Biochemist: The starting design is an 82-residue minibinder against an RES domain-containing protein from Pseudomonadota.

Target: MWRIATDAREYEADDLSGKGAEQTGGRWNRPGRPLVYAASTASLACLETVVHLNAGELPLNRFLVRIEVPAAVWQSRRLFAPADLPVGWSAIPEGKVSLDIGDAWLRTASSALLVVPSVIVPEECNVLINPLHADAAQIRAVKERPWTYDLRLA

Binder: DRELARFIRRLREIKRAIRHEDPREVARRFIELLREMGMPPGFVRVAERLYRRLNDEKIRIYVDQLAEAFIMDLEEEMRRRQ

Predicted complex (target, then binder):
């Protein structure tokens, strides 16, 4: 699975501590809860990154990060299909429905991975990693390569 | 598997074309290729709406990056089938 991330001053793009999402929150976590967001495919990771860029932003200093999950950890994943989710999970901006699902999953620590639909492309999945789950120590992240802008294209 | 290799070649052609050709025409060709590859309609709609909002410079960047991401996904799929 894949993630596009930047190097921050205190942690690199391949960090799996969930500190970035802990600070900001996201669709599935309130601020104060560490969580790692990944996409099932590189194309989904890219599309979601581009959709969320502000006007005038360029995708500089980003890395494509490969996240490697042992088969046993993957087999223990919790999965929600769109049909399994209550109305409101896909609200924009994110609402109580998806936040409460994420909070319950993080609190119970029932799995290291939660597979959820992408709000933008519900036919495809994002994968959430609970960094505090015991099995998360078996997950590895590697900066596959820079996700760079070639200035000659401008 | 021949089909996947053919899609990869066409994606590489898109990456070459986006360097020099009209970015909006190349983006149109890229969107059609995604349909031919069988991408979910939702994915194609989001990608198409995105390129309509972008200026030419950003279209070049995003077509190049998204085409590369697809090449990686298809190469992974070919490896998995072996």
């Amino acid at each position: 699975m894949w993630r596009i991330a930047t190097d921050a001053r205190e942690y690199e793009a391949d960090d799996l501590s969930g500190k970035g999402a802990e600070q900001t929150g996201g669709r599935w976590n309130r601020p104060g809860r560490p969580l790692v967001y990944a996409a099932s495919t590189a194309s989904l990771a890219c599309l979601e990154t581009v959709v969320h860029l502000n006007a005038g932003e360029l995708p500089l200093n980003r890395f494509l990060v490969r996240i490697e999950v042992p088969a046993a950890v993957w087999q223990s994943r919790r999965l929600f299909a769109p049909a399994d989710l209550p109305v409101g999970w896909s609200a924009i901006p994110e609402g109580k429905v998806s936040l409460d699902i994420g909070d319950a999953w993080l609190r119970t620590a029932s799995s290291a991975l939660l597979v959820v639909p992408s709000v933008i492309v519900p036919e495809e999945c994002n994968v959430l990693i609970n960094p505090l789950h015991a099995d998360a120590a078996q997950i590895r992240a590697v900066k596959e390569r820079p996700w760079t802008y070639d200035l000659r294209l401008a | 598997d021949r089909e996947l290799a053919r899609f990869i070649r066409r994606l590489r052609e898109i990456k070459r074309a986006i360097r020099h050709e009209d970015p909006r025409e190349v983006a149109r060709r890229f969107i059609e290729l995604l349909r031919e590859m069988g991408m979910p309609p939702g994915f194609v709609r989001v990608a198409e709406r995105l390129y309509r909002r972008l200026n030419d410079e950003k279209i070049r960047i995003y077509v190049d990056q998204l085409a590369e991401a697809f090449i990686m996904d298809l190469e992974e799929e070919m490896r998995r089938r072996q």

How does it sit?

Structural biologist: The structures and effects on binding here are a model's presumably reasonable guesses, not measurements. The binder's helix 4 lies across target Ala42, Ser43, Cys46 and Trp147, with its Asp73 hydrogen-bonding to the first two. Its Glu68 and Glu76 form salt bridges with target Arg145 and Arg66. Helix 3 covers the target's hydrophobic Leu47, Val50, Ile120 and Val121.

Biochemist: The first round mutates the binder's leucine 50 to tyrosine and aspartate 73 to serine. What happens?

Structural biologist: Predicted affinity falls sharply. The binder sits differently: position 50 leaves target Val50 for Glu144 and Arg145, and Ser73 meets target Leu60. Losing the aspartate's hydrogen bonds may contribute. The starting design remains the baseline.

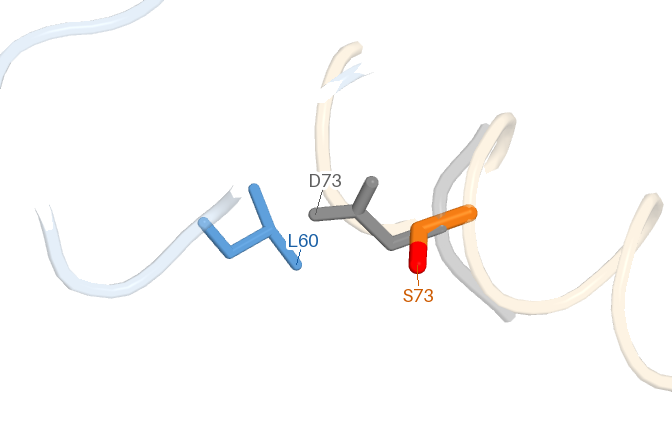
Aspartate 73 to serine near target Leu60, with the old side chain gray, the new one orange and target residues blue. The close-ups each come from a single predicted structure, whose polar contacts are dashed; the text goes by what most predictions agree on, which may be fewer bonds.

Biochemist: What about leucine 66 and methionine 72, both to glutamate?

Structural biologist: A much weaker binder is expected, with no reliable placement. Leu66 normally rests against target Ser43 and Cys46, and Met72 against target Trp2, Leu64 and Arg145. Burying charges there is probably costly.

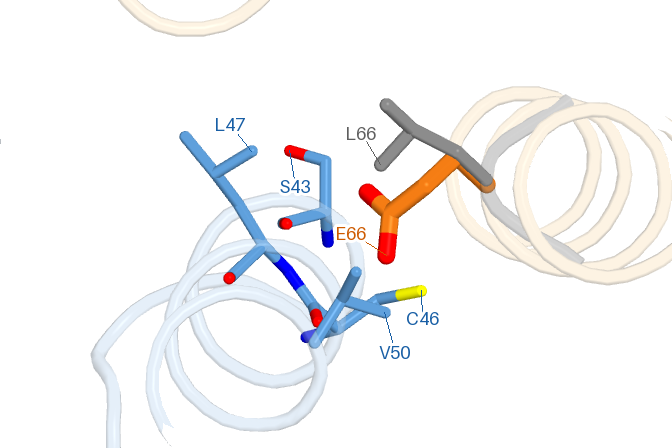
Leucine 66 to glutamate beside target Ser43, Cys46 and Leu47.

Biochemist: Valine 46 to tryptophan, with glutamine 65 to methionine?

Structural biologist: That is far inferior by the score. Trp46 adds target Val51 and a hydrogen bond to the Ile120 backbone, while Met65 adds target Pro59 and Tyr149. These richer contacts don't explain the result.

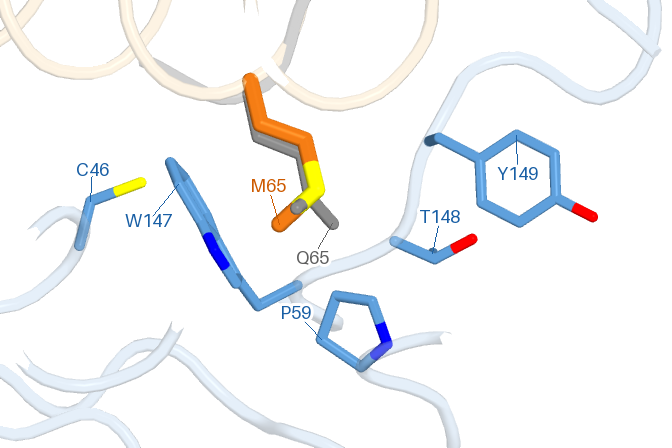
Glutamine 65 to methionine near target Pro59, Trp147 and Tyr149.

Biochemist: And methionine 72 to phenylalanine, plus glutamate 76 to alanine?

Structural biologist: The pair is predicted to be very harmful. Position 72 loses target Trp2, and alanine cannot keep the salt bridge to target Arg66. Either loss could matter.

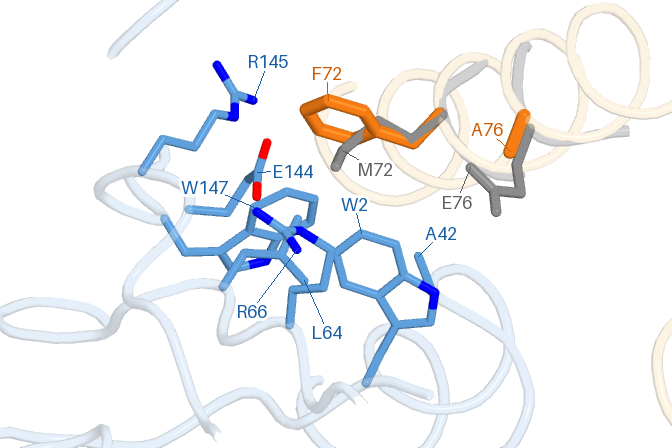
Methionine 72 to phenylalanine and glutamate 76 to alanine, with target Trp2, Leu64 and Arg66.

Biochemist: Next is glycine 42 to isoleucine and phenylalanine 43 to glycine.

Structural biologist: Predicted affinity falls steeply, and no convincing complex emerges. Gly42 only grazes the target, but Phe43 covers target Ser43, Leu47 and Val121. Glycine presumably leaves that patch bare.

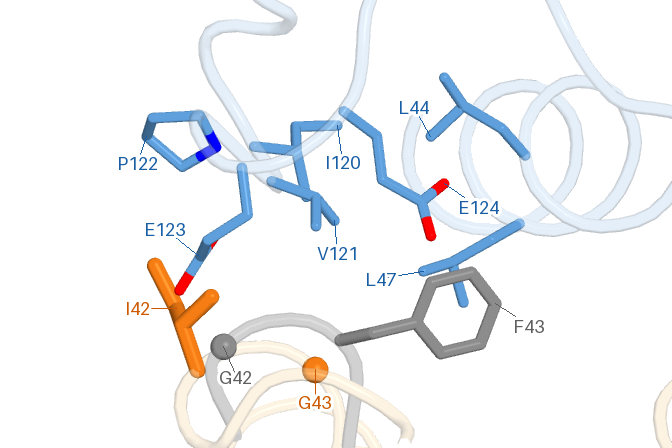
Glycine 42 to isoleucine and phenylalanine 43 to glycine, with target Leu47, Val121 and Glu123.

Biochemist: Phenylalanine 70 to leucine, with methionine 72 to isoleucine?

Structural biologist: Predicted affinity rises, and both mutations enter the baseline. Leu70 keeps the contact with target Ser43. Ile72 retains target Trp2 and Arg145 and trades Leu64 for Ala42 and Trp147, while binder Leu66 gains target Leu47. The compact, branched isoleucine may fit better, though neither mutation is tested alone.

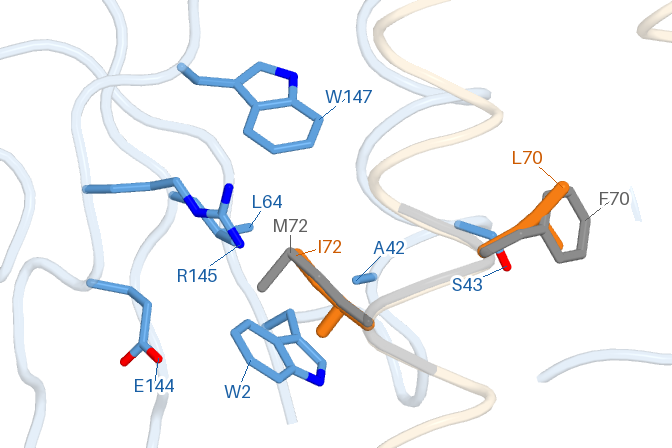
Phenylalanine 70 to leucine and methionine 72 to isoleucine, with target Trp2, Ser43 and Trp147.

Biochemist: How about alanine 47 to threonine and isoleucine 61 to tyrosine?

Structural biologist: Expect a much weaker binder. Position 47 still just brushes target Leu47. Tyr61 keeps target Leu58 and Tyr149 and adds a hydrogen bond to the Pro59 backbone, but binder Leu66 loses target Leu47. Perhaps the extra bulk disturbs neighbouring packing.

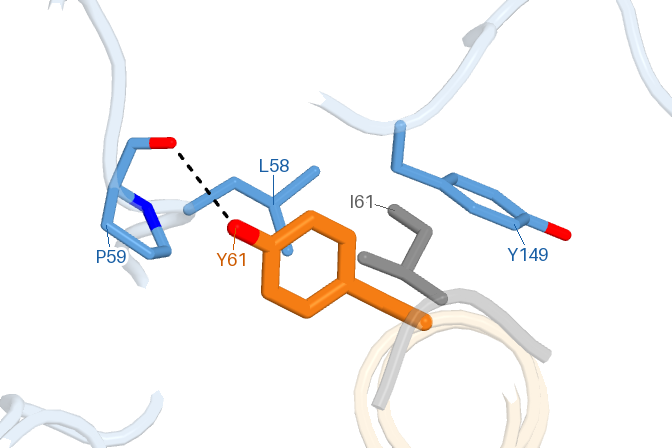
Isoleucine 61 to tyrosine beside target Leu58, Pro59 and Tyr149.

Biochemist: Arginine 19 to asparagine, and arginine 60 to lysine?

Structural biologist: They are predicted to be harmless but no help, so the baseline stays. Position 19 swaps contact with target Leu153 for a hydrogen bond to Tyr149. Position 60 goes from no lasting contact to skimming that same tyrosine.

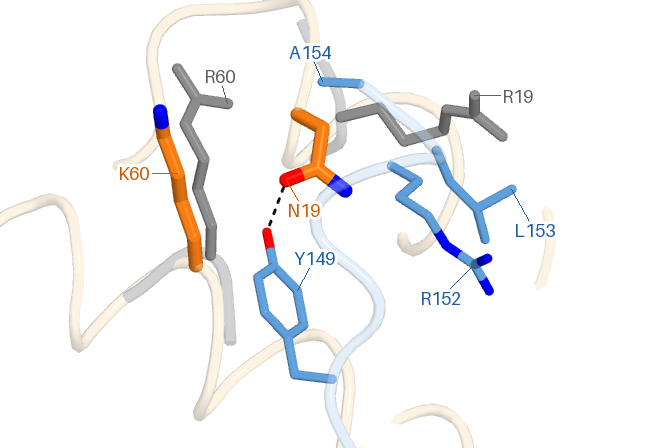
Arginine 19 to asparagine and arginine 60 to lysine, with target Tyr149 and Leu153.

Biochemist: What follows from methionine 39 to isoleucine and lysine 58 to glutamate?

Structural biologist: A large fall in predicted affinity, with the binder's position uncertain. Met39 is peripheral, whereas Lys58 touches target Gly56 and Leu58 and hydrogen-bonds to the Ala55 backbone. Glutamate cannot donate such a bond, which may matter.

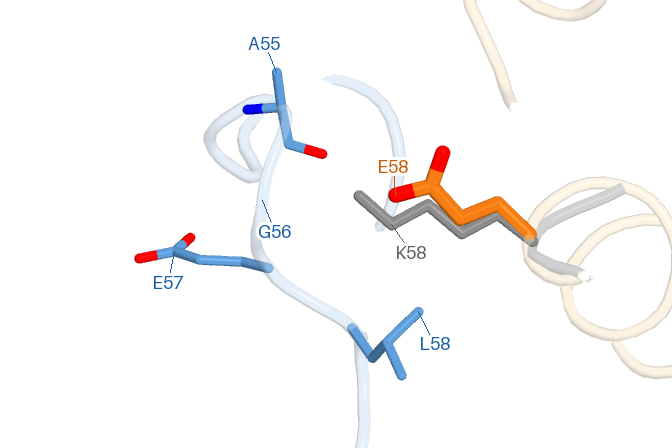
Lysine 58 to glutamate near target Ala55, Gly56 and Glu57.

Biochemist: Leucine 66 to phenylalanine, with alanine 69 to threonine?

Structural biologist: By the score it is far inferior, and it finds no dependable fit. Leu66 lies against the target helix carrying Cys46, and Ala69 nestles among target Ala42, Ser43, Cys46 and Trp147. There is probably little room for larger side chains.

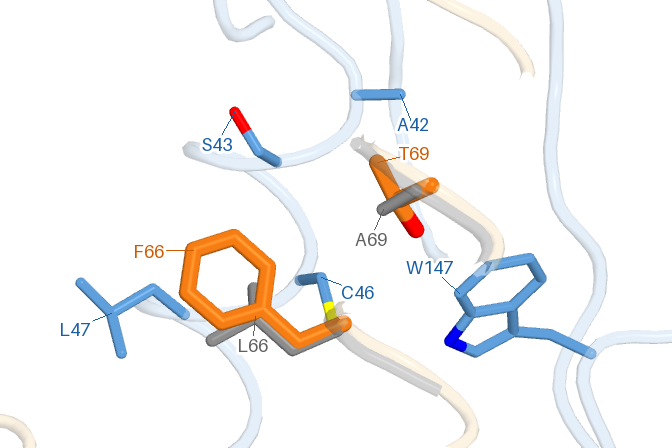
Leucine 66 to phenylalanine and alanine 69 to threonine, with target Ser43, Cys46 and Trp147.

Biochemist: And leucine 50 to valine, plus isoleucine 72 to tyrosine?

Structural biologist: Together they are predicted to be very harmful, leaving the arrangement unresolved. Valine may fall short of target Val50, which leucine reaches, and tyrosine may crowd isoleucine's place by target Trp2 and Trp147.

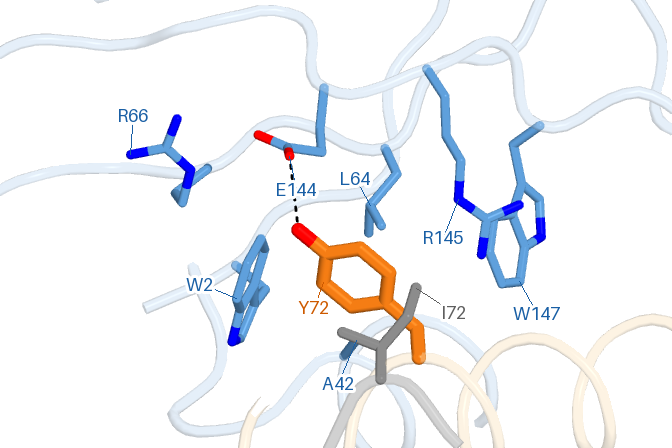
Isoleucine 72 to tyrosine among target Trp2, Arg145 and Trp147.

Biochemist: This round has leucine 50 to tyrosine and glutamate 76 to aspartate.

Structural biologist: Predicted affinity falls a long way, without a trustworthy structure. The ring may fit poorly against target Val50, and the shorter acid may struggle to reach target Arg66.

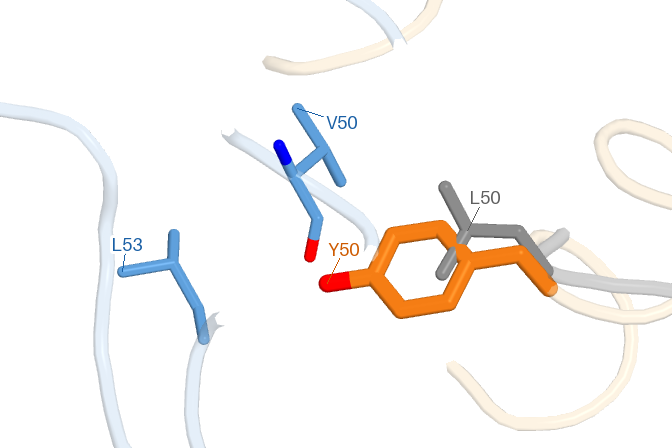
Leucine 50 to tyrosine near target Val50 and Leu53.

Biochemist: Phenylalanine 43 to tryptophan, with leucine 66 to phenylalanine?

Structural biologist: That is expected to be a far weaker binder, with no clear docking position. Both original residues touch target Ser43 and Leu47, so enlarging them plausibly overfills a shared space.

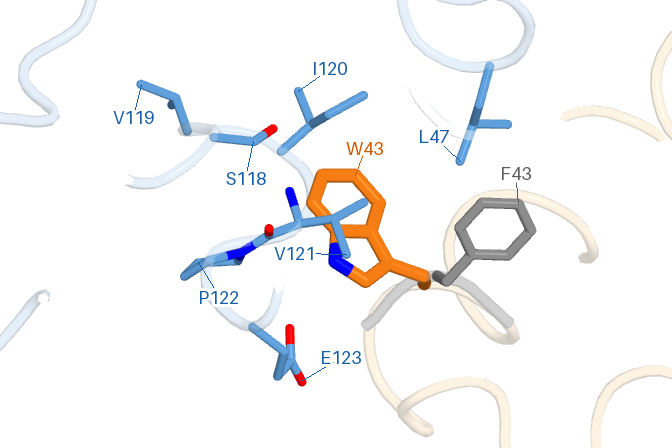
Phenylalanine 43 to tryptophan beside target Leu47 and Val121.

Biochemist: What about arginine 19 to leucine and tyrosine 62 to valine?

Structural biologist: The pair is predicted to be helpful and joins the baseline. Leu19 keeps target Leu153 and adds Asp150 and Arg152, possibly helped by removing a positive charge near that arginine. Val62 holds target Val50 but gives up tyrosine's hydrogen bond to the Glu57 backbone. Binder Lys58 and Gln65 gain hydrogen bonds to the target backbone at Asn54 and Thr148. Either mutation could be responsible.

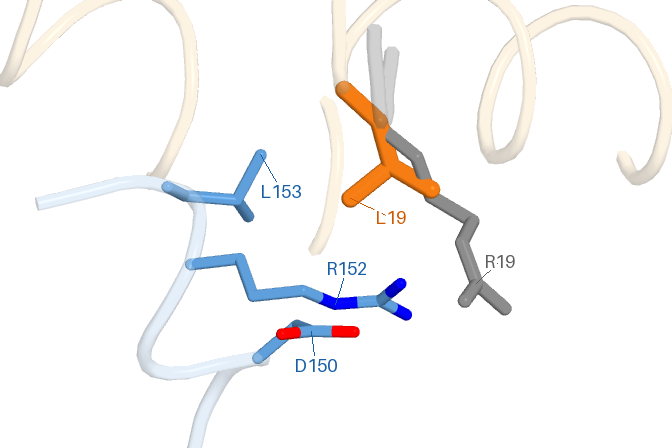
Arginine 19 to leucine beside target Asp150, Arg152 and Leu153.

Biochemist: Leucine 50 to serine, and alanine 69 to glutamate?

Structural biologist: Predicted affinity falls heavily, and the binder cannot be placed reliably. Serine probably sacrifices hydrophobic contact with target Val50 and Val51, while glutamate would push a charge into alanine's tight site.

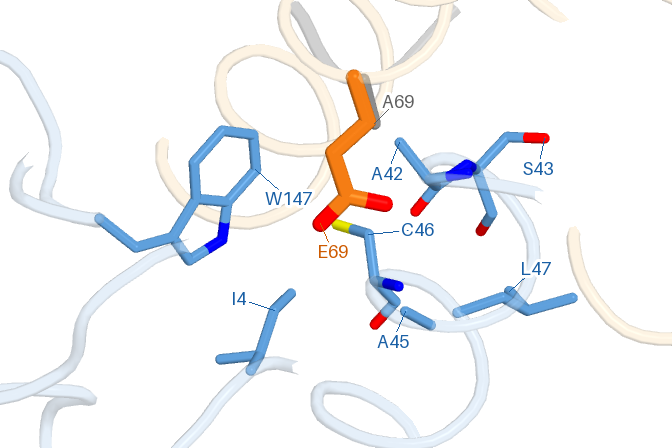
Alanine 69 to glutamate among target Ala42, Cys46 and Trp147.

Biochemist: How do phenylalanine 43 to leucine and valine 46 to alanine fare?

Structural biologist: They are about level by the score and aren't carried forward. Leu43 keeps target Leu47 and Val121 but loses Ser43, and Ala46 hardly reaches valine's partners, target Leu47 and Ile120. New hydrogen bonds from binder Arg53 to the target backbone at Val51 and Leu53 may compensate.

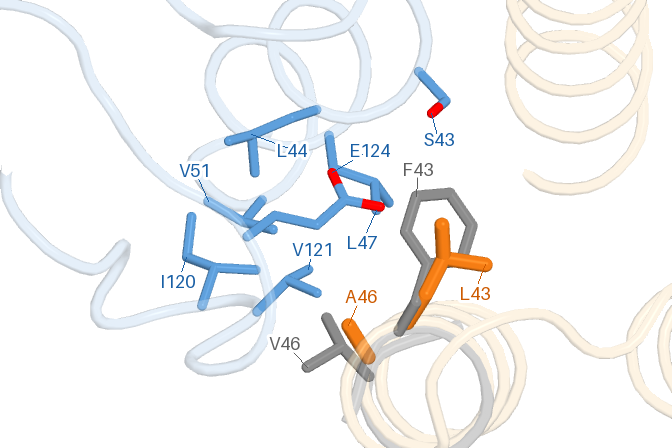
Phenylalanine 43 to leucine and valine 46 to alanine, with target Leu47, Ile120 and Val121.

Biochemist: Lysine 58 to glutamate, with leucine 66 to tryptophan?

Structural biologist: A much weaker binder is expected, and its placement is doubtful. Lysine's bond to target Asn54 is presumably lost, and tryptophan may be too bulky for leucine's spot on target Cys46 and Leu47.

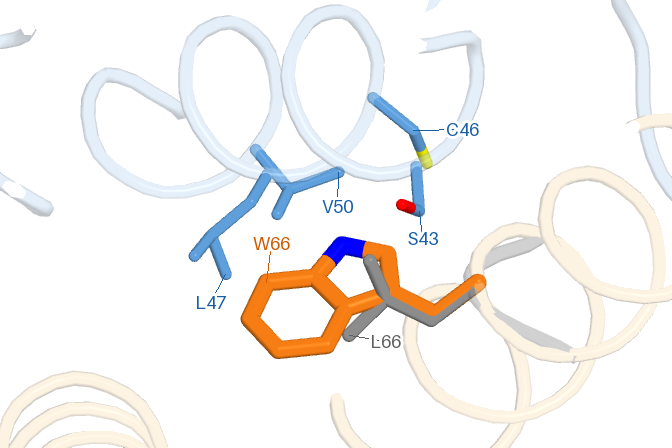
Leucine 66 to tryptophan near target Cys46, Leu47 and Val50.

Biochemist: And phenylalanine 43 to leucine, with aspartate 73 to glutamine?

Structural biologist: That is inferior by the score. Leu43 again loses target Ser43. Gln73 still hydrogen-bonds to that serine but no longer to the Ala42 backbone, and binder Leu50 loses target Val50. Since Leu43 is tolerated alongside Ala46, suspicion falls on glutamine; aspartate's charge probably better suits the backbone amides at the start of this target helix.

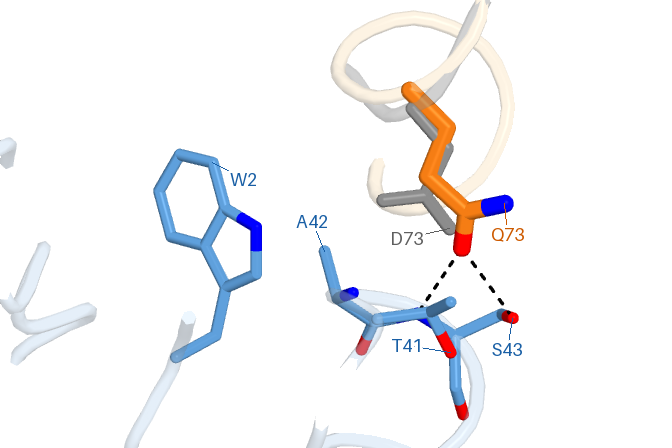
Aspartate 73 to glutamine beside target Thr41, Ala42 and Ser43.

Biochemist: Phenylalanine 43 to isoleucine, with alanine 69 to tryptophan?

Structural biologist: They are predicted to be very harmful. Ile43 keeps target Val121 but exchanges Ser43 and Leu47 for Glu124. Trp69 reaches target Leu64, yet binder Leu50, Leu66 and Glu68 lose target Val50, Cys46 and Trp147, respectively. The large ring may wedge the surfaces apart.

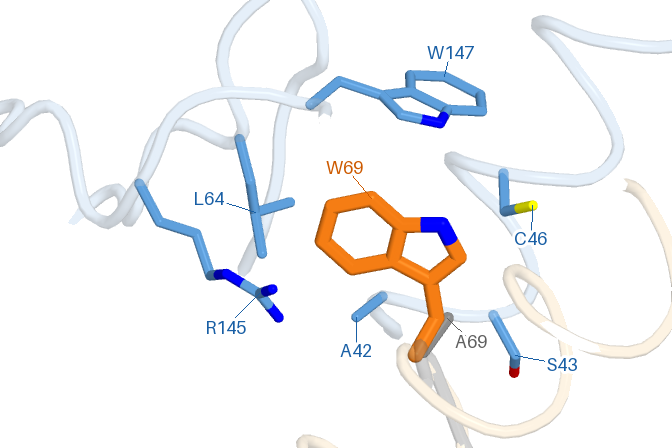
Alanine 69 to tryptophan among target Cys46, Leu64 and Trp147.

Biochemist: Which design is best overall?

Structural biologist: The baseline carrying Leu19, Val62, Leu70 and Ile72. Its interface is confidently modelled, and it is expected to be a far stronger binder than the start.

Its sequence: DRELARFIRRLREIKRAILHEDPREVARRFIELLREMGMPPGFVRVAERLYRRLNDEKIRIVVDQLAEALIIDLEEEMRRRQ

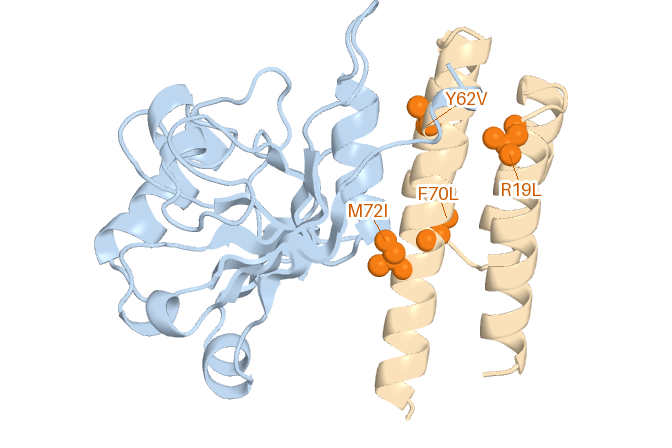
The final complex, with the target pale blue, the binder pale orange and the mutated side chains as orange spheres.

Biochemist: So what does this target want from a binder?

Structural biologist: The predictions favor compact hydrophobic side chains along helix 4: Leu66 against target Cys46 and Leu47, tiny Ala69 by target Ala42 and Trp147, and Ile72 by target Trp2. On helix 3, they favor phenylalanine or possibly leucine at 43 over target Leu47 and Val121, and Leu50 on target Val50. Leu19 by target Leu153 and Val62 by target Val50 are favored together.

Around that core, they favor Asp73 bonding to target Ala42 and Ser43, glutamates at 68 and 76 facing target Arg145 and Arg66, and Lys58 reaching the target backbone. Because the mutations come in pairs, individual preferences remain inferences. Still, the predictions argue against bulk or charge at binder positions 66 and 69, aromatics at 50 and 72, an acid at 58, and stripping the side chain from 43.